The target is an adenylate kinase family protein from an unclassified Wolbachia: MLGSQSINNYILIGCPGSGKGTLADEMSKYGYLKINTGDCLRSEVNNNTSLGIKIQKDLNEGIFISDQDVWESILPSLNNAIKSKQKFTLDAFPQNLGKLELLKTFLKDNKLVNTVQFFIFRVDKSLALQRIQGRLTCQNCTKVYNEISKKPKKALKCDHCCGTLIKRPEDNLNKSTERIENFYNITAPIVGVIKRQFASIDINSNINENAIEKLSSNESICQIK

The starting design is a 63-residue minibinder: QKLSFFEKEARKEIEKLLKNGEYPEKSFFKPLQFRFSGETYRFLVRYDPKTGKIRFFFLSASR

Predicted starting complex, target first:
Amino acid sequence: MLGSQSINNYILIGCPGSGKGTLADEMSKYGYLKINTGDCLRSEVNNNTSLGIKIQKDLNEGIFISDQDVWESILPSLNNAIKSKQKFTLDAFPQNLGKLELLKTFLKDNKLVNTVQFFIFRVDKSLALQRIQGRLTCQNCTKVYNEISKKPKKALKCDHCCGTLIKRPEDNLNKSTERIENFYNITAPIVGVIKRQFASIDINSNINENAIEKLSSNESICQIK
Amino acid sequence: QKLSFFEKEARKEIEKLLKNGEYPEKSFFKPLQFRFSGETYRFLVRYDPKTGKIRFFFLSASR
Repeated sequence: MLGSQSINNYILIGCPGSGKGTLADEMSKYGYLKINTGDCLRSEVNNNTSLGIKIQKDLNEGIFISDQDVWESILPSLNNAIKSKQKFTLDAFPQNLGKLELLKTFLKDNKLVNTVQFFIFRVDKSLALQRIQGRLTCQNCTKVYNEISKKPKKALKCDHCCGTLIKRPEDNLNKSTERIENFYNITAPIVGVIKRQFASIDINSNINENAIEKLSSNESICQIK
Repeated sequence: QKLSFFEKEARKEIEKLLKNGEYPEKSFFKPLQFRFSGETYRFLVRYDPKTGKIRFFFLSASR
């Protein structure tokens, strides 16, 4: 038993276009390990790991990546966070009940259940789709921008690393619609289970794309020693 | 007016966390909520222990 543990790890549930990536990016500036399922899968493939080779072969044959293979792609990052006692954000996992069970078992085994907060991003399908159509991603550092709601300071240049901003190949209308529908049909139904078992907060992303908006540009400075 | 209230209340909550043996050497985020004018406001609050600065990230408001 870990005693009086507090929430310090965040799991982000939301469809594409819901703003969850923006939150993960913001927290990563302050020492949170950003664990994103897509990034982990790409890393396995790009590094030609035995898992990456299997994943690439399955994708070439039109076979979906199994829950276990997705889990194994993110597990090293999760284990590293525990070993280094680093707080983390987890994005794009879990997407279904099978993945949720894998995560739940891991958290129980590591006595982390009470340290985890789920953020449930709520957004209308049409608004999410509109936001995806405006989305720009840095080729170099993967930071996310939007042509309307979160413009870069210079056209097509990343504010962080000056890399070129591009449209993701998967952000076309048909693929975006499919991904949003998959979230609705597969992931959204597991939210009830999540809320019964974990600390969770709903975030209304319809108000603004970035869900996270500073109420004040002025920082409060208090001389506490 | 709202911000001054939220800032005071957030600082009280952060002081409780620090007093209870939470020793963050780096900035940390905590979800906090407050009642104001009949509504519950929910924020993700970032605290920087080196400067004492607080930043608010609005999450939701509800009756």

The target site spans helices (including E26, M27, Y30, L215, I221 and C222), strands (Y10, Q117, F119 and I201 to N204) and loops (including I7, Y32 and I207). All structures and outcomes here are model predictions, so experiments might show something different. Every swap is in the binder, and each mutant is made from and compared with the incumbent, the best design so far. The first incumbent is the starting design, which has no reliable placement on the target.

Where does the mutant with E15I and F28M land relative to the incumbent?

Prediction: Below it. The binder's helix loses a charge at position 15, and its first strand trades an aromatic ring for flexible methionine. Neither design settles on the target, so contacts cannot explain the drop.

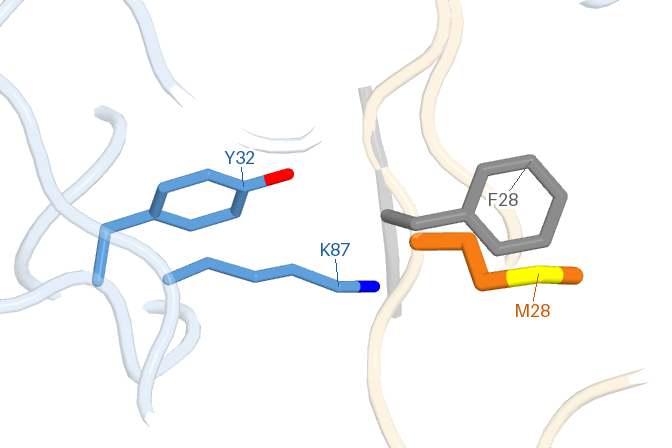
F28M is shown with target Y32 and K87, with the old side chain gray, the new one orange and target residues blue. Each close-up shows one of several predicted models, with close polar atoms joined by dashes; the text counts only contacts that most of the models share.

How would F6W, R11K, F29Y and L59M change the binder's engagement with the target?

Prediction: They weaken it. All four swaps are conservative, two in the helix and one each in the first and third strands. The binder's placement stays uncertain, and no single swap can be blamed.

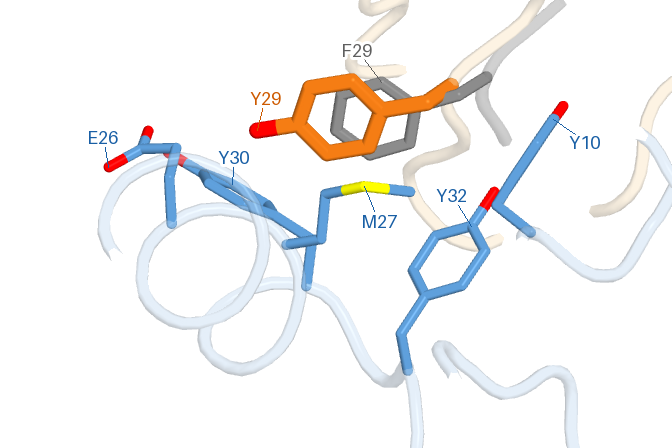
F29Y is shown with target Y10, E26, M27, Y30 and Y32.

Are L3Y, F57Y, F58Y and L59E likely to strengthen binding?

Prediction: No, they probably weaken it. The helix gains a tyrosine, while the third strand gains two hydroxyls and a negative charge. This more polar strand still has no dependable contacts to interpret.

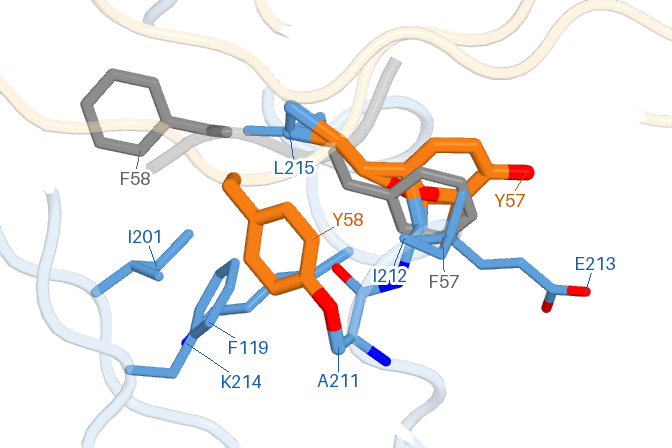
F57Y and F58Y are shown with target F119, I201, I212 and L215, the old binder laid onto the new pose.

Where does the mutant with E7L and F58L land relative to the incumbent?

Prediction: Below it. Leucine replaces both an acid in the helix and a ring in the third strand. With no clear pose before or after, the cause remains open.

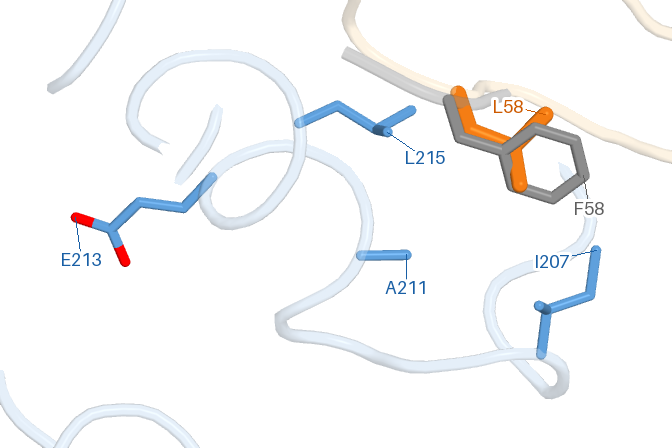
F58L is shown with target I207, A211, E213 and L215.

How would L3Q, R55E, F57L and S60L change engagement?

Prediction: They weaken it. The helix becomes more polar, and the third strand reverses a charge and gains two leucines. Again the binder finds no definite position that could account for the result.

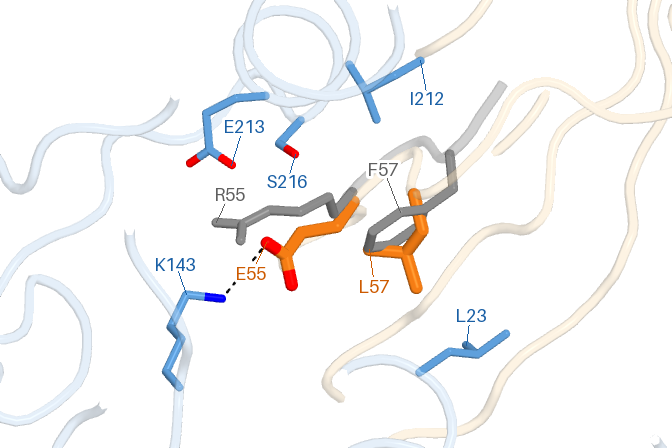
F57L and R55E are shown with target L23, K143, I212, E213 and S216, the old binder laid onto the new pose.

Are F43L and K53R likely to strengthen binding?

Prediction: No, they probably weaken it. A hydrophobic side chain shrinks in the second strand, and the third exchanges one positive residue for another. The pose is too uncertain to offer a reason.

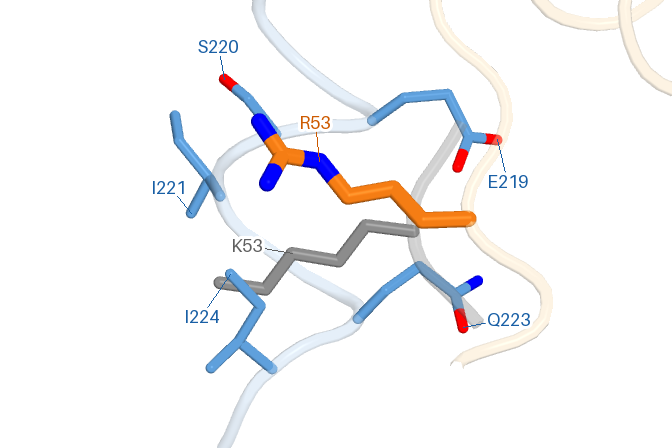
K53R is shown with target E219, S220, I221, Q223 and I224.

Where does the mutant with R46L and F57Y land relative to the incumbent?

Prediction: Far above it, and both swaps carry forward. The binder now takes a well-defined pose. Its L46, in the second strand, rests against target Y30. Its Y57, in the third, packs against target E26 and C222 and hydrogen-bonds to that glutamate.

Leucine plausibly gives the target's ring a better nonpolar partner than arginine does, while tyrosine supplies a hydrogen-bond donor that phenylalanine lacks. Neither swap earns sole credit, and F57Y also appears in an earlier losing mutant, so its company seems to matter.

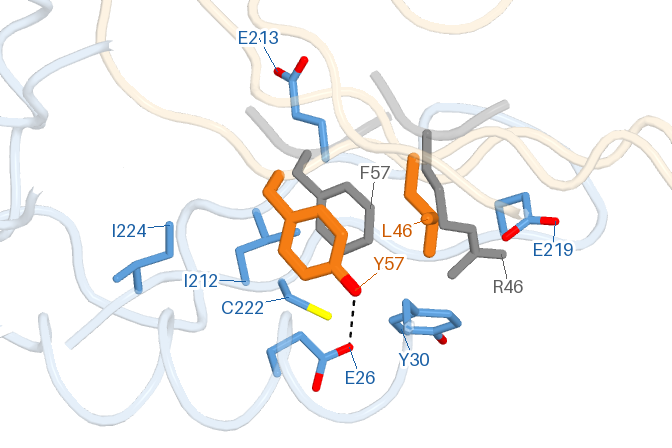
F57Y and R46L are shown with target residues including E26, Y30 and C222.

How would L44F and F56R change engagement?

Prediction: They weaken it greatly. In the incumbent, second-strand L44 nestles against target Y10 and F119, while third-strand F56 meets target L215 and pairs its backbone with target C222. The mutant loses the defined pose. A ring may crowd the first spot, or a charge may suit the second poorly.

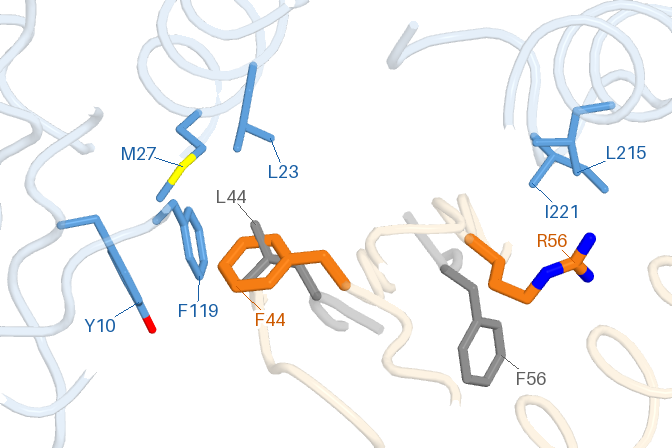
L44F and F56R are shown with target Y10, L23, M27, F119, L215 and I221.

Are L3K and L44P likely to strengthen binding?

Prediction: No, they probably weaken it severely. The binder's helical L3 has no lasting target contact at this stage, whereas its L44 sits against target Y10 and F119. The mutant has no reliable placement. Proline is the likelier culprit, since it lacks a backbone NH and tends to disrupt strands, but it is not tested alone.

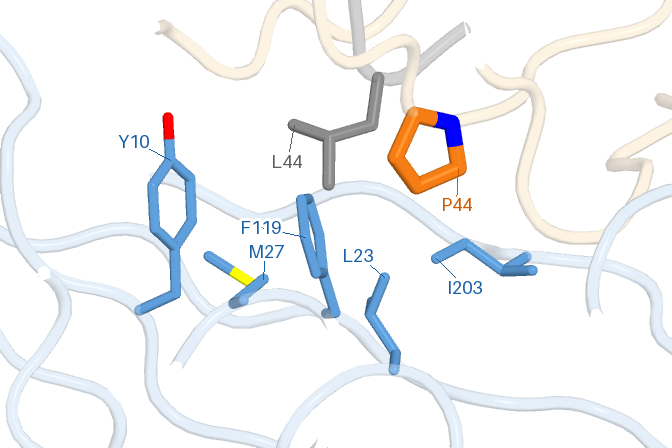
L44P is shown with target Y10, L23, M27, F119 and I203.

Where does the mutant with F29L and R42N land relative to the incumbent?

Prediction: Far below it. The binder's F29, in the first strand, lies against target M27, Y30 and Y32, and its backbone hydrogen-bonds to target Y10 and Y32. Its second-strand R42 only grazes target I201. The pose becomes uncertain after the swaps, perhaps because leucine cannot match a broad, flat ring among those tyrosines.

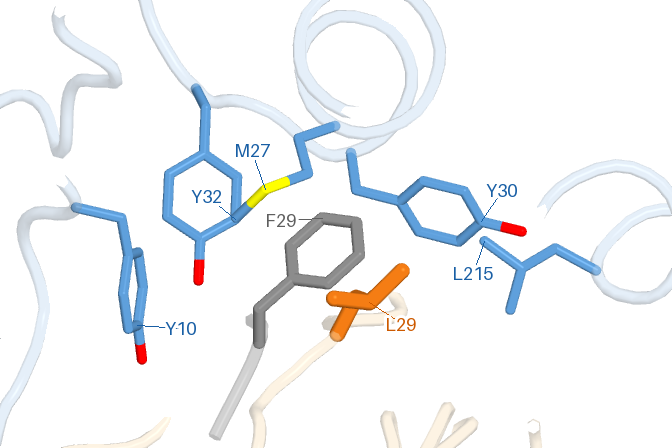
F29L is shown with target Y10, M27, Y30, Y32 and L215.

How would R42F and S60K change engagement?

Prediction: They weaken it. Binder position 42 gives up its faint contact with target I201. In the third strand, lysine packs against target D202, which serine merely brushes. Placing a positive side chain by an acid looks attractive, so these contacts do not readily explain the loss.

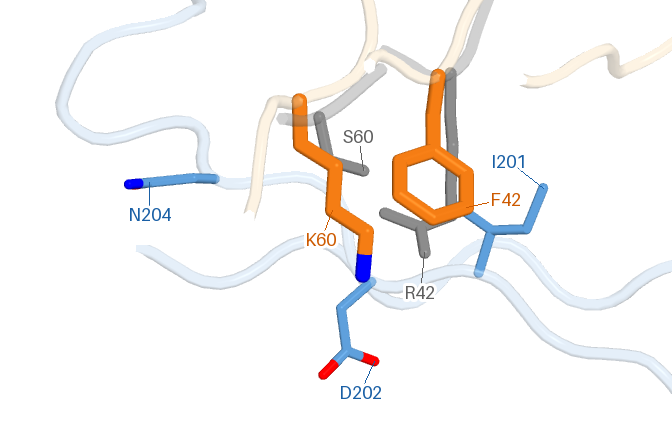
S60K and R42F are shown with target I201, D202 and N204.

Are L3P, F29W, L32V and K53R likely to strengthen binding?

Prediction: No, they probably weaken it sharply. The binder's L3 and first-strand L32 make no persistent target contact, and its K53 just reaches target E219. Only its F29 is closely engaged, among target M27, Y30 and Y32. The mutant has no settled pose. Tryptophan may be too bulky there, though the other swaps could also contribute.

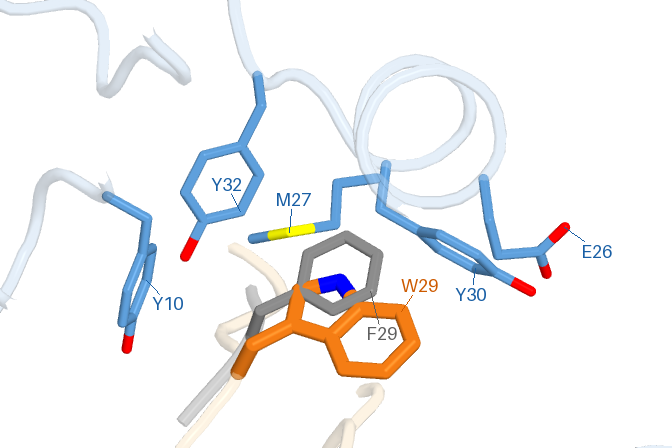
F29W is shown with target Y10, E26, M27, Y30 and Y32.

Where does the mutant with F28W and F29Q land relative to the incumbent?

Prediction: Far below it. The binder's F28, which skims target Y32 and K87, grows larger, while its well-packed neighbour turns polar. The defined pose disappears. Leucine, tryptophan and glutamine at binder position 29 all accompany large losses, suggesting a need for phenylalanine's size and shape, although each comes with other swaps.

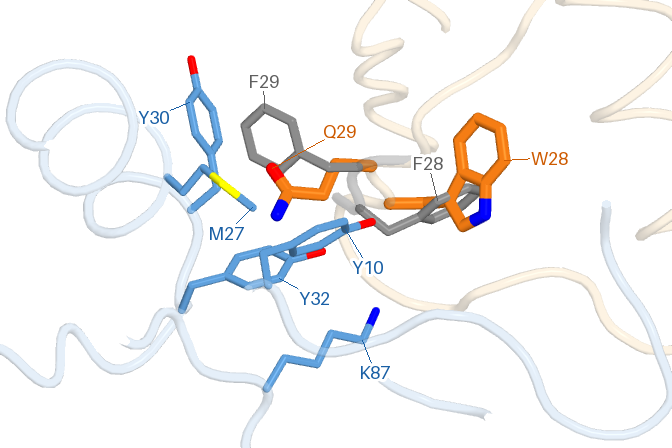
F29Q and F28W are shown with target Y10, M27, Y30, Y32 and K87, the mutant laid onto the earlier pose.

How would E22L, E25D, R42Y and R55K change engagement?

Prediction: They strengthen it, and all four join the incumbent. Binder loop position 22 trades a hydrogen bond to target S6 for packing against target I7. Its third-strand position 55 trades a hydrogen bond to target Y30 for contact with target S216. Its loop position 25 still lacks a steady partner, and position 42 still only grazes target I201.

Elsewhere, binder P24 and F28 also come to rest on target I7, and binder F56 gains target I221. This wider hydrophobic contact may outweigh the lost hydrogen bonds, but the swaps' shares cannot be separated.

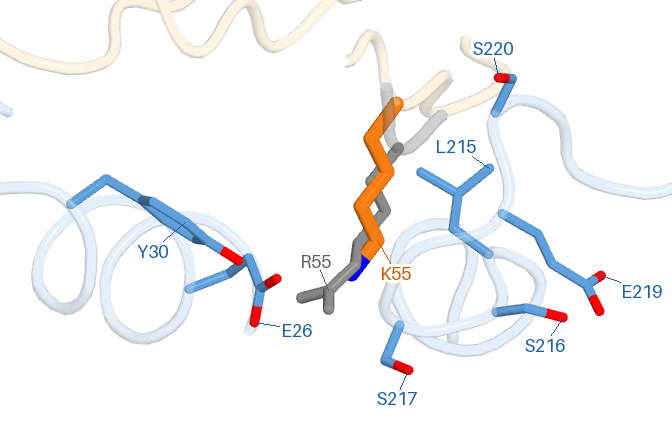
R55K is shown with target residues including E26, Y30, S216 and E219.

Are S4G and S60G likely to strengthen binding?

Prediction: No, they probably weaken it. The binder's helix loses a light touch on target I221. Its S60 now hydrogen-bonds to the backbone of target D202, whereas glycine only brushes target I207. Binder K30 also loses its bond to the backbone of target S6. New contacts from binder K55, F56 and Y57 to target C222 apparently cannot offset the lost bonds, or perhaps glycine's added flexibility.

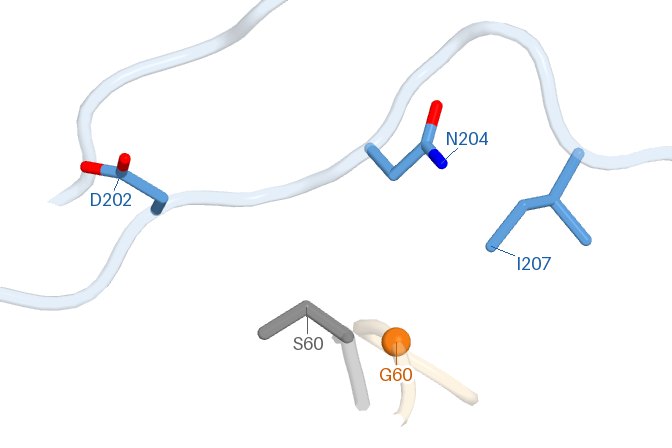
S60G is shown with target D202, N204 and I207.

Where does the mutant with K2M and S60N land relative to the incumbent?

Prediction: Above it, and both swaps are kept. Position 2 in the binder's helix lets go of target I224, while its N60 preserves the hydrogen bond to the backbone of target D202. The pose shifts: binder K55 meets target C222, binder F58 meets target I207, and binder F56 leaves target I221. Asparagine, like serine, is well suited to bonding with a backbone, so the gain may come from the altered fit. Neither swap is isolated.

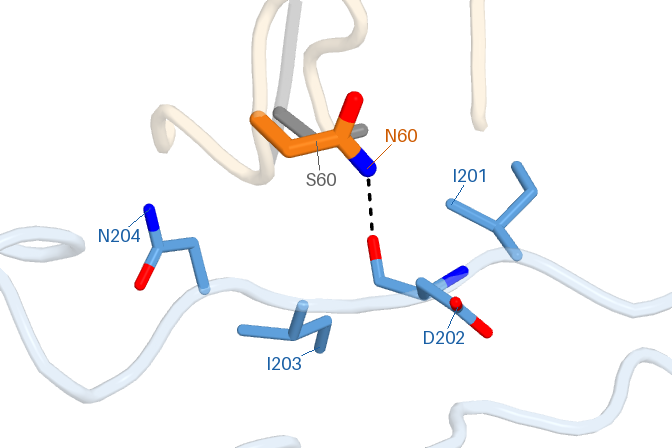
S60N is shown with target I201, D202, I203 and N204.

How would Y23H and Y57F change engagement?

Prediction: They weaken it greatly. Binder loop position 23 exchanges a glancing contact with target I7 for a hydrogen bond from its backbone to target S4. Binder F57 touches target E26, Y30, C222 and I224, but lacks the hydroxyl that bonds to the glutamate.

As the pose shifts, binder S27 leaves target Y30, binder L44 leaves target Y10, and binder L59 loses its backbone pairing with target N204. The hydroxyl may help align the whole interface, although Y23H could share the blame.

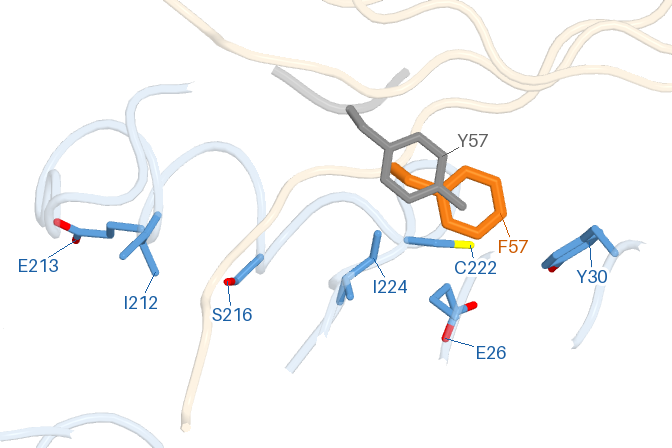
Y57F is shown with target residues including E26, Y30, C222 and I224.

The best design overall carries K2M, E22L, E25D, R42Y, R46L, R55K, F57Y and S60N. It ranks far above the start, and its interface is predicted with confidence.

Its sequence is: QMLSFFEKEARKEIEKLLKNGLYPDKSFFKPLQFRFSGETYYFLVLYDPKTGKIKFYFLNASR

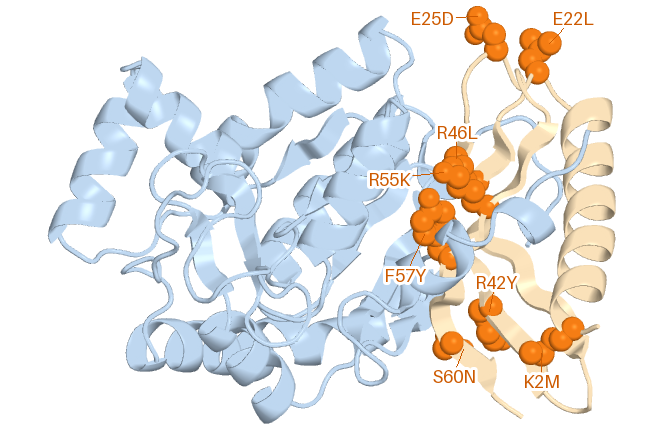
The whole final complex is shown with the target pale blue, the binder pale orange and side chains that differ from the start as orange spheres.

For this target, the predictions favor a binder whose strands present a mostly hydrophobic surface. They favor phenylalanine at 29 among target Y10, M27, Y30 and Y32, leucine at 44 against target Y10 and F119, and leucine at 46 on target Y30. Binder L59 covers target F119, I201 and I203 and pairs its backbone with target N204. Around these, binder F28, Y42, F43 and F58 offer rings to target I7, I201, L215 and I207, respectively.

The favored polar contacts are specific: tyrosine at 57 for target E26, and a small hydrogen-bonding residue such as asparagine at 60 for the backbone of target D202. Although every mutant combines swaps, the predictions argue against resizing the ring at binder position 29 or making it polar, placing a ring or proline at 44, charging 56, removing the hydroxyl at 57, and putting glycine or lysine at 60.